# Fitting a minibinder to a peptidoglycan-binding domain protein

How do you cover leucines and valines without stranding the polar and charged side chains beside them? That is the problem posed by this largely helical site on a peptidoglycan-binding domain-containing protein from Halomonas alkaliantarctica.

Target sequence: MLIAPLQAADTEGNYAIRGAGSFTCERYMTAVDSQSDDVRQFVRWMEGYATALNRLQPDTFDVSPLLETTAMANLILTVCQQTPEMAFETAVAQSLSSLAPLRERAESDTRTLTHNDLSVPVRQETLRRVQQALSSLGHYTSTVDGLYGPGTRRAITTFQENAGLTVTGLPDPDTLLVLLLARDSADE

Starting 68-residue minibinder: MYKLSEKEIKNFLSFPKPLQLAVIQRLGGKNIEFDDEKKSIKAGNIEFKFSEEDYEETKKDIEKVEKR

This is the structural model for those sequences.
């Protein structure tokens, strides 16, 4: 498939990074470690960056299936730990670019799922993809409709047990990453 | 033990290295096992099989992060 080149940045491919995005990953890591209010500016910057990508990238309603801000922040923290001298913007860009196959291409209902006093927000389309992946593994045999019920909960629980994840019965961020990154290859 | 298919491993390895390491570390916590003979990394109950070159690089990167 050929994609027309996008004209972005200046003619040499350079662009300015504003605000917290220009700070180092090390500063972000230090802010998190010390529980500093400084973390807030990084998180809000990241949310604005993701919103800009959602607006500008084709076929994208939301660049990330991870609806919880803390889940996104923790992923980026792990990326920052690899290369603390890196700009925060670069860590966010790498994290979101890697999630592109899992992006929401169109709006679907957001639901907060609850089990055993835990709650996870998820869009219906993301849960539908979870059900498809669980069906491929033989854990889910009901309708693939993106709706959470006892069958979906049991299938998620079985996957979590088998994979060695914390058993929540919910499509929590770790479960989404492990289940969907490894298995989000189209049987075209 | 979950063993990822060749296609699933290739898909996983197509992501930036920091995200791969983040997934492995979140899965394994303190219980990441290296098998130098198989060139595999076990985290949680999942075995990630790498090429020889990717294995050595990934192992070094995991050890580097744990050292920080």
């Amino acid at each position: 498939m050929l994609i027309a080149p996008l004209q972005a940045a200046d003619t040499e491919g350079n662009y300015a990074i504003r605000g917290a995005g220009s700070f180092t990953c090390e500063r972000y890591m230090t802010a998190v470690d010390s529980q500093s209010d400084d973390v807030r500016q990084f998180v809000r910057w990241m949310e604005g960056y993701a919103t800009a990508l959602n607006r500008l990238q084709p076929d994208t309603f939301d660049v990330s299936p991870l609806l919880e801000t803390t889940a996104m922040a923790n992923l980026i923290l792990t990326v920052c730990q690899q290369t603390p001298e890196m700009a925060f913007e670069t860590a966010v860009a790498q994290s979101l670019s890697s999630l592109a196959p899992l992006r929401e291409r169109a709006e679907s209902d957001t639901r907060t799922l609850t089990h055993n006093d835990l709650s996870v927000p998820v869009r219906q389309e993301t849960l539908r993809r979870v059900q498809q992946a669980l069906s491929s593994l033989g854990h889910y045999t009901s309708t693939v409709d993106g709706l959470y019920g006892p069958g979906t909960r049991r299938a998620i629980t079985t996957f979590q047990e088998n994979a060695g994840l914390t058993v929540t019965g919910l499509p929590d961020p770790d479960t989404l990453l492990v289940l969907l990154l490894a298995r989000d290859s189209a049987d075209e | 033990m979950y063993k990822l298919s060749e296609k699933e491993i290739k898909n996983f390895l197509s992501f930036p290295k920091p995200l791969q390491l983040a997934v492995i570390q979140r899965l394994g916590g303190k219980n990441i096992e290296f098998d130098d003979e198989k060139k595999s990394i076990k985290a949680g109950n999942i075995e990630f099989k790498f090429s020889e070159e990717d294995y050595e690089e990934t192992k070094k990167d995991i050890e580097k992060v744990e050292k920080r």

Nothing here is assayed; every structure and effect on binding is a model's prediction. Each trial applies script-chosen substitutions to the parent sequence, the best design so far. Substituted residues belong to the binder, and the residues they contact belong to the target.

## Trial 1

Problem: Consider Pro16 to Glu and Leu21 to Lys, where the originals touch Ser98 and Gln82, respectively. Does this raise, lower, or preserve binding?

Solution: It raises predicted binding greatly, giving a new parent sequence. Glu16 meets Gln94, and its backbone hydrogen-bonds to Ser98; Lys21 stays against Gln82. Replacing proline frees a backbone NH, which may help, though neither substitution is tested alone.

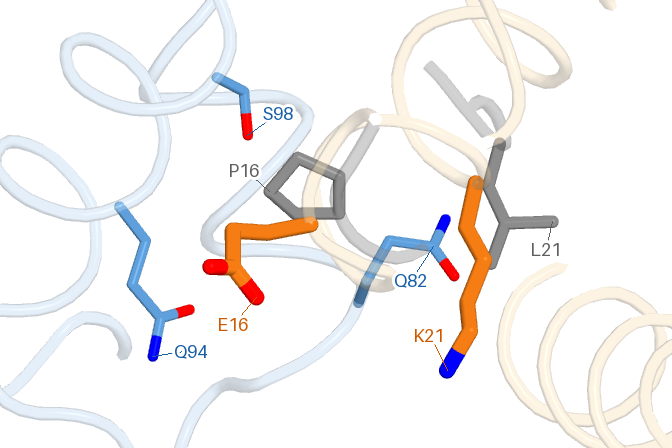
Pro16 to Glu and Leu21 to Lys (old gray, new orange) beside target Gln82, Gln94 and Ser98 (blue). Only one of the repeated predictions is pictured each time, with dashes for its possible hydrogen bonds; the text follows the consensus of the predictions, so the two can differ.

## Trial 2

Problem: Gln25 rests on Thr78, while Asp54 has no steady partner. Is the Gln25 to Phe, Asp54 to Glu variant a weaker or stronger binder?

Solution: Stronger, the model predicts, and both carry forward. Phe25 lies against Gln82, perhaps offering it a broader surface, although Glu54 could contribute without steady contact.

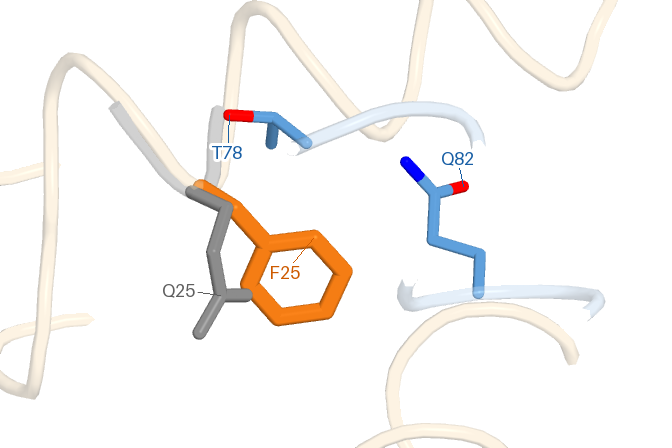
Gln25 to Phe beside target Thr78 and Gln82.

## Trial 3

Problem: Met1 shares a backbone hydrogen bond with Asn162, and Leu19 touches Leu75, Ser98 and Leu99. Would Met1 to Asn with Leu19 to Ser leave binding unaffected?

Solution: No, predicted binding drops sharply, and the parent sequence stays. No reliable complex emerges, possibly because small, polar serine cannot fill the space between target leucines.

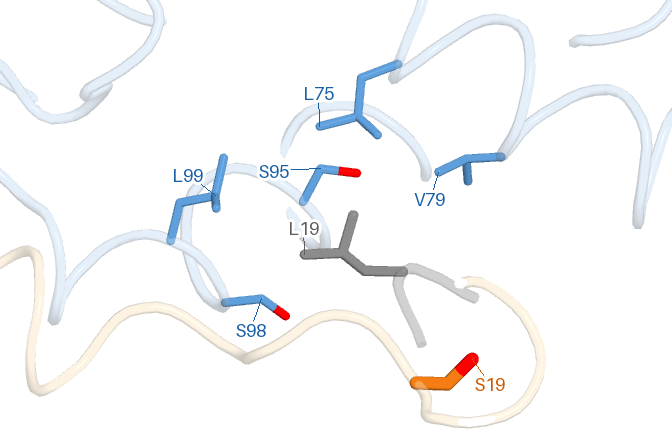
Leu19 to Ser, overlaid on the parent pose, near target Leu75, Ser98 and Leu99.

## Trial 4

Problem: Phe12 touches Leu181, Glu16 meets Gln94 and Ser98, and Arg26 contacts Thr78 and salt-bridges Asp174. What is expected from Phe12 to Ile, Glu16 to Ala and Arg26 to Glu?

Solution: Probably much diminished binding, so none is kept. The binder's placement is uncertain, but repulsion between Glu26 and target Asp174 is a plausible contributor.

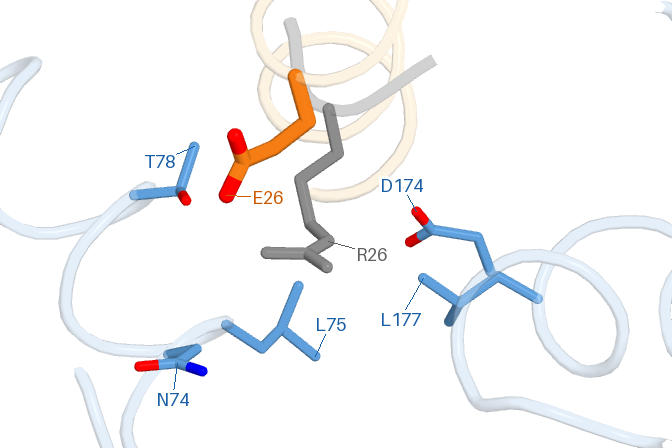
Arg26 to Glu, overlaid on the parent pose, near target Thr78 and Asp174.

## Trial 5

Problem: Consider Tyr2 to Lys, Glu16 to Ser and Asn45 to Asp, all in loops. Tyr2 nestles against Leu137, Phe159, Ala163 and Val178; Glu16 bonds to Ser98, and Asn45 to Asn162's backbone. Does binding rise, fall or hold?

Solution: It falls steeply in the prediction, with no dependable pose, and the set is dropped. Charges may suit neither the ring's hydrophobic patch nor the backbone beside Asn45.

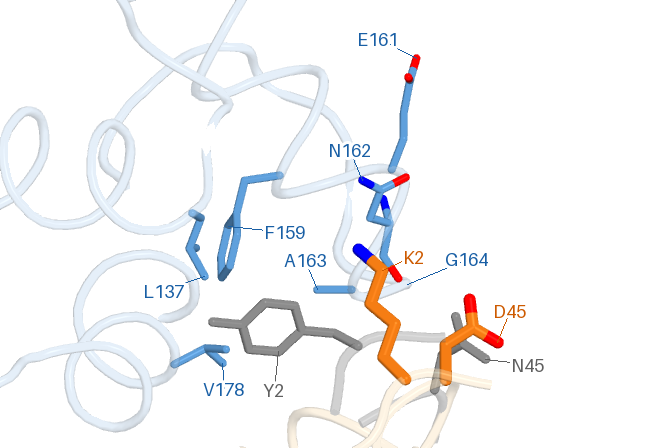
Tyr2 to Lys and Asn45 to Asp near target Leu137, Phe159 and Asn162.

## Trial 6

Problem: Lys21, in helix 2, touches Gln82. Does Lys21 to Val make a weaker or stronger partner?

Solution: Stronger, by prediction, and it becomes the parent sequence. Val21 still touches Gln82, while binder Pro18, Phe25 and Arg26 gain target Val79, Thr78 and Leu75, respectively. A shorter, uncharged side chain may let the helix settle better.

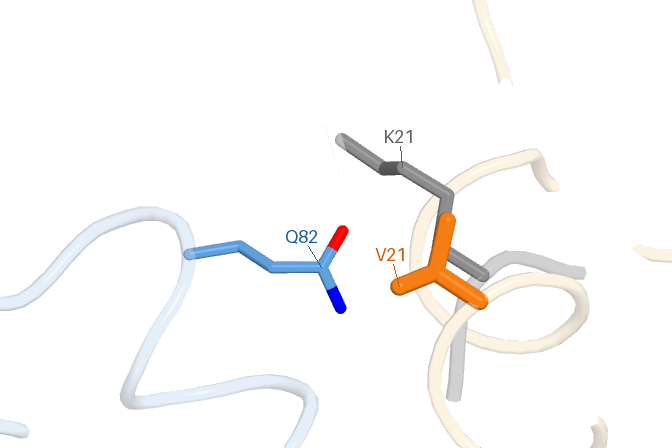
Lys21 to Val beside target Gln82.

## Trial 7

Problem: Lys7, in helix 1, bonds to Ala182's backbone and salt-bridges Asp184. Is it true that Lys7 to Trp leaves binding unaffected?

Solution: No, modelled binding drops heavily, so lysine stays. Tryptophan leans on Ala182, Asp184 and Ser185, but that packing apparently cannot replace polar bonds to this loop.

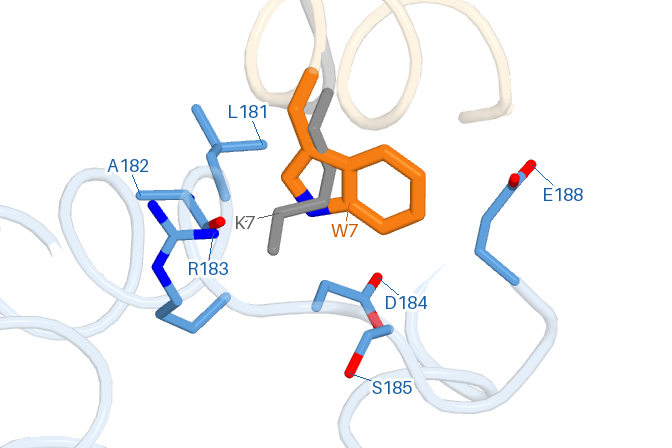
Lys7 to Trp beside target Ala182, Asp184 and Ser185.

## Trial 8

Problem: Lys64, in helix 3, hydrogen-bonds to Gln82's backbone. What is the expected outcome of Lys64 to Pro?

Solution: Probably far weaker binding, and it is discarded. Proline makes no lasting target contact; it cannot donate that bond and may also distort the helix.

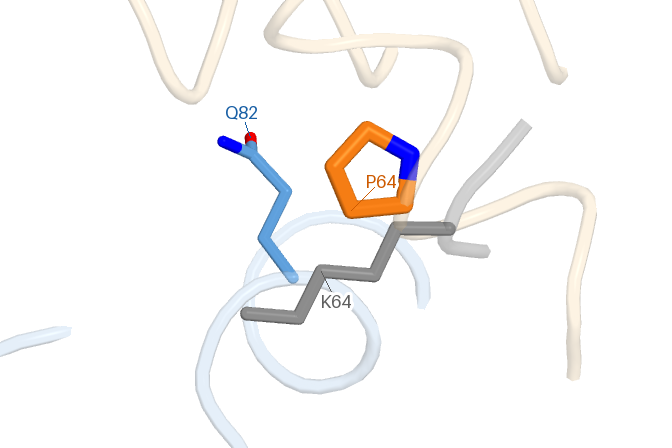
Lys64 to Pro beside target Gln82.

## Trial 9

Problem: Consider Tyr2 to Asn and Phe12 to Asn, replacing rings on the Phe159 patch and Leu181. Does this raise, lower, or preserve binding?

Solution: It lowers predicted binding severely, and neither is retained. The model finds no convincing arrangement, perhaps because small amides cover hydrophobic surfaces poorly.

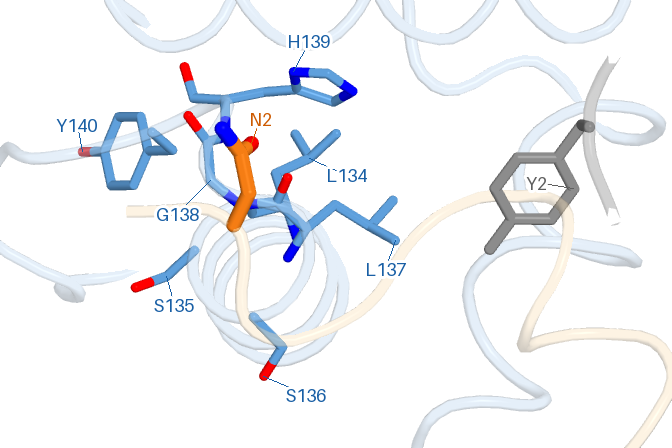
Tyr2 to Asn, overlaid on the parent pose, with target Leu137, His139 and Tyr140.

## Trial 10

Problem: Glu16's backbone bonds to Ser98; Arg68 rests on Gln81 and Pro84. Is the Glu16 to Ser, Arg68 to Lys variant weaker or stronger?

Solution: Apparently neither, as computed, so the parent sequence stands. Ser16 keeps the backbone bond and adds another to Ser98. Lys68 loses packing but retains a bond to Gln81's backbone. The preserved bonds may be enough.

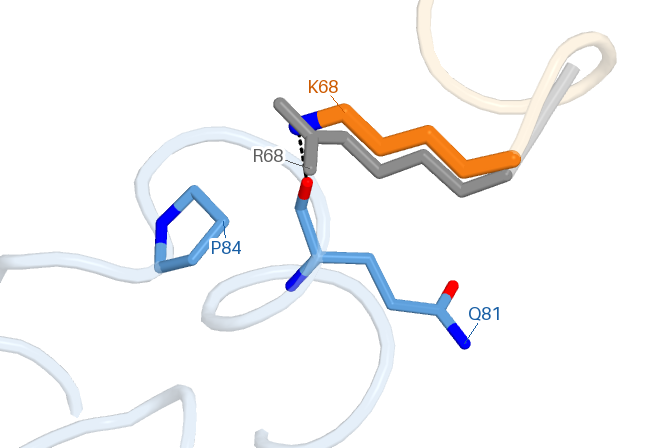
Arg68 to Lys beside target Gln81 and Pro84.

## Trial 11

Problem: Asn11 bonds to the backbones of Leu181 and Arg183, and Glu16 to Ser98. Would Asn11 to Glu with Glu16 to Ser leave binding unaffected?

Solution: No, predicted binding plunges, the pose becomes uncertain, and the pair is rejected. Since trial 10 tolerates Ser16, suspicion falls on Glu11, whose carboxylate cannot donate hydrogen bonds to backbone carbonyls.

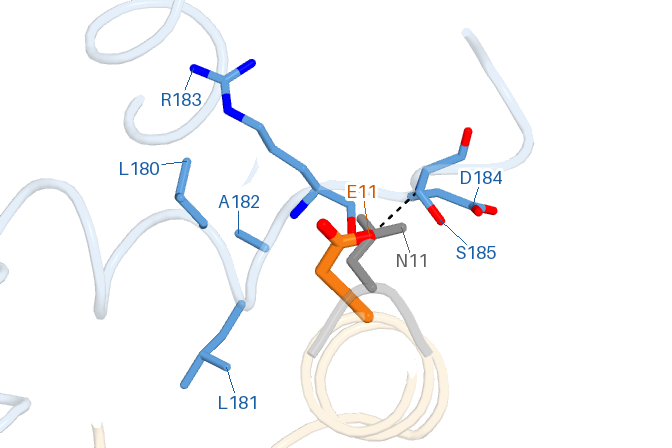
Asn11 to Glu near target Leu181 and Arg183.

## Trial 12

Problem: Tyr2 covers the Phe159 patch, and Ala22 sits against Leu75 and Thr78. What should we expect from Tyr2 to Ser with Ala22 to Leu?

Solution: Much weaker predicted binding; neither carries forward. Ser2 only grazes Asn162, Leu22 additionally reaches Leu177, and the binder shifts, separating its Asn11 from target Leu181. The missing ring, the added bulk or both could be responsible.

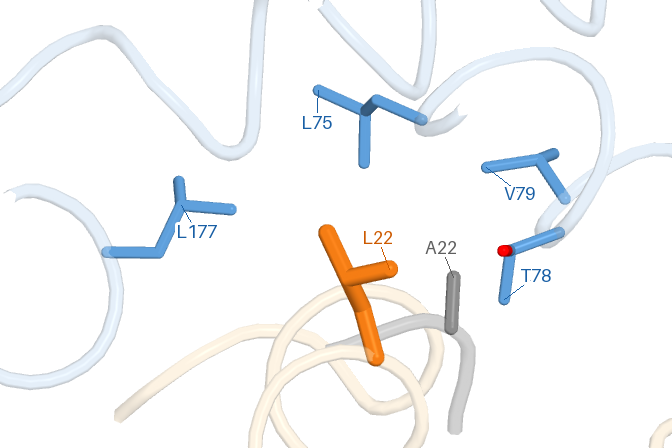
Ala22 to Leu beside target Leu75, Thr78 and Leu177.

## Trial 13

Problem: Consider Tyr2 to Trp, Asn11 to Phe and Pro18 to Thr. The originals contact the Phe159 patch, the backbone around Leu181, and Val79 and Gln82, respectively. Does binding rise, fall or hold?

Solution: Computed binding falls a long way, leaving the parent sequence unchanged. Without a trustworthy pose the cause is unclear, though losing Asn11's hydrogen bonds is one candidate.

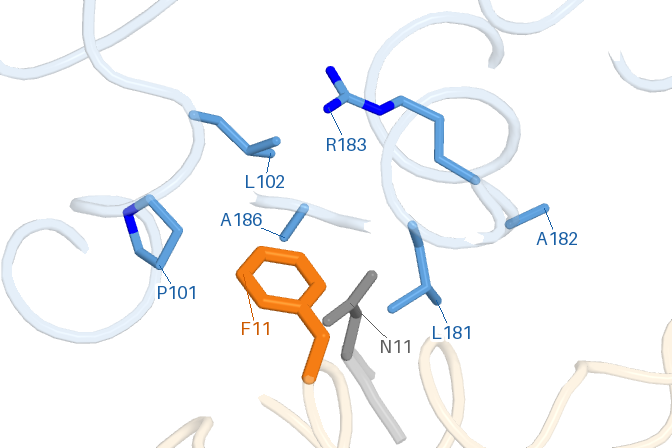
Asn11 to Phe near target Pro101, Leu181 and Arg183.

## Trial 14

Problem: Lys7 pairs with Asp184, Glu16 bonds to Ser98, and Lys17 brushes Gln82. Do Lys7 to Leu, Glu16 to Phe and Lys17 to Ser make a weaker or stronger partner?

Solution: Far weaker, the model suggests, so all are set aside. No clear docking emerges. Leucine, like tryptophan earlier, may forfeit useful polar bonds at position 7.

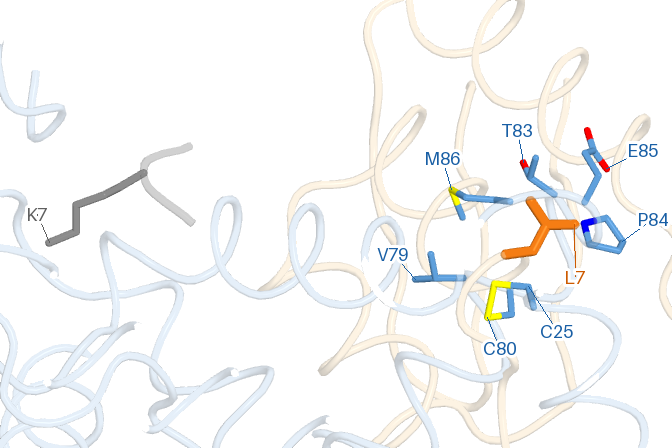
Lys7 to Leu, overlaid on the parent pose, with target Val79, Pro84 and Glu85.

## Trial 15

Problem: Leu4, Asn11 and Phe15 all touch Leu181, and Phe15 also covers Ser98 and Leu99. Would Leu4 to Tyr, Asn11 to Met and Phe15 to Leu leave binding unaffected?

Solution: No, a large drop is predicted, and the parent sequence remains. Tyr4 bonds to Val178's backbone, but Met11 merely touches Ala182 and Leu15 keeps only Leu181. The lost hydrogen bonds and ring coverage probably outweigh the gain.

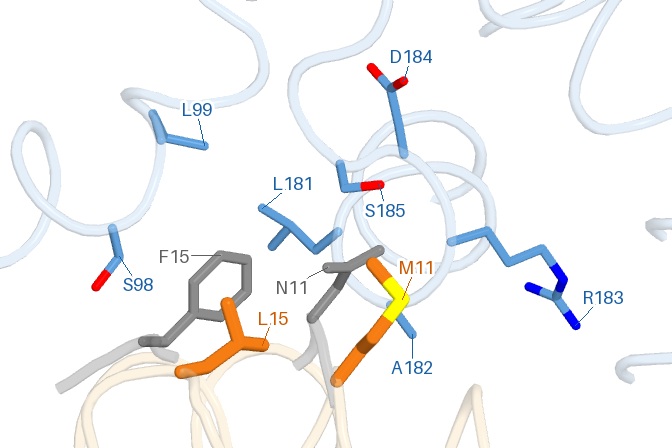
Asn11 to Met and Phe15 to Leu near target Leu99, Leu181 and Ala182.

## Trial 16

Problem: Lys7 bonds to Ala182 and Asp184, Glu8 touches Leu181 and Ala182, and Val21 meets Gln82. What is expected from Lys7 to His, Glu8 to Gln and Val21 to Ser?

Solution: Probably improved binding, and all three enter the parent sequence. His7 hydrogen-bonds to Arg183, Gln8 adds a bond to Val178's backbone, and Ser21 scarcely reaches Gln82. The new bonds may compensate for the lost salt bridge, though no substitution is isolated.

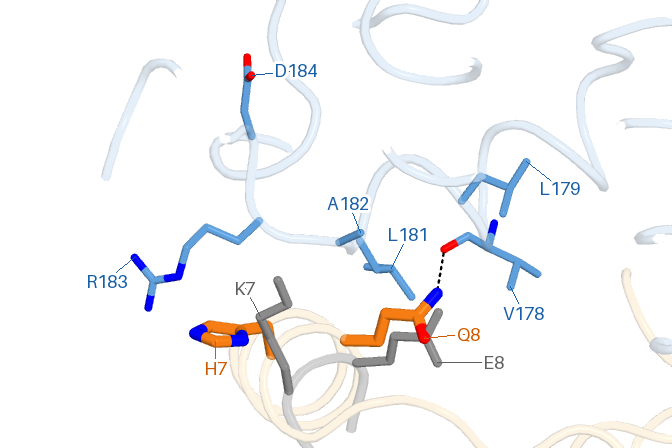
Lys7 to His and Glu8 to Gln near target Val178, Arg183 and Asp184.

## Trial 17

Problem: Consider His7 to Leu and Ala22 to Phe, where histidine bonds to Arg183 and alanine touches Thr78. Does this raise, lower, or preserve binding?

Solution: It lowers predicted binding greatly, and neither is kept. Leu7 rests on Asp184, Phe22 spreads across Asn74, Leu75, Thr78 and Leu177, and the binder moves. Crowding at position 22 and the lost polar bond may both matter.

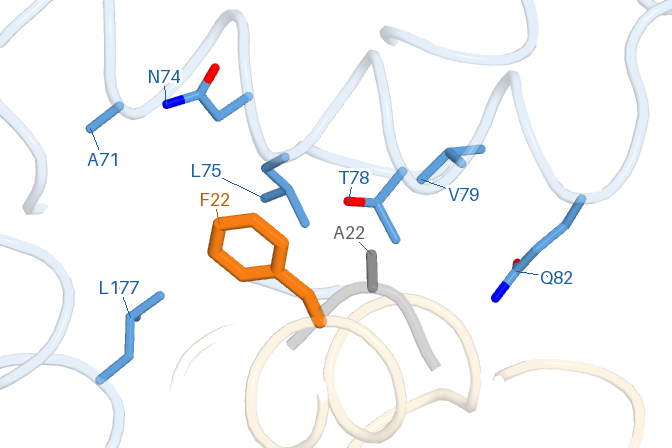
Ala22 to Phe beside target Asn74, Leu75, Thr78 and Leu177.

## What this target wants

The best design, from trial 16, is predicted to bind far better than the start. It carries His7, Gln8, Glu16, Ser21, Phe25 and Glu54.

Final sequence: MYKLSEHQIKNFLSFEKPLQSAVIFRLGGKNIEFDDEKKSIKAGNIEFKFSEEEYEETKKDIEKVEKR

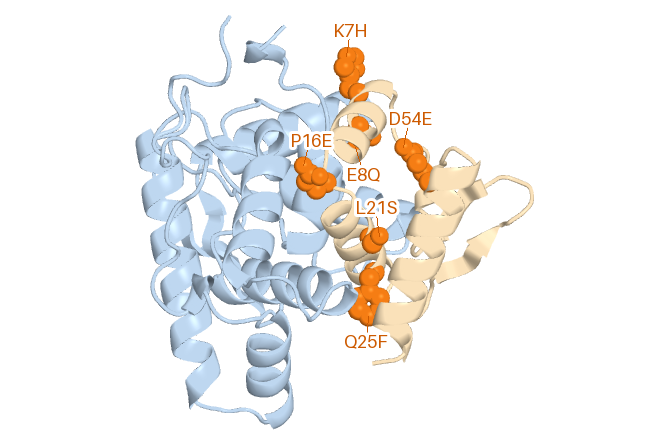
The final complex, target pale blue and binder pale orange, with changed side chains as orange spheres.

The predictions favor hydrophobic anchors: binder Tyr2 on target Leu137 and Phe159, and binder Phe15 and Leu19 around target Leu99. They also favor hydrogen-bonding side chains at binder positions 7, 8 and 11, facing target Val178 through Arg183. Binder Arg26 complements target Asp174, while binder Asn45 and Lys64 bond to target backbone. Position 16 appears to accept Glu or Ser, and position 21 does well when small and uncharged.

The predictions disfavor hydrophobic replacements at 7 and 11, bulk at 22, acids at 11 and 26, proline at 64, and small polar replacements for the anchors. Most of these lessons come from combined substitutions, so individual roles remain inferences.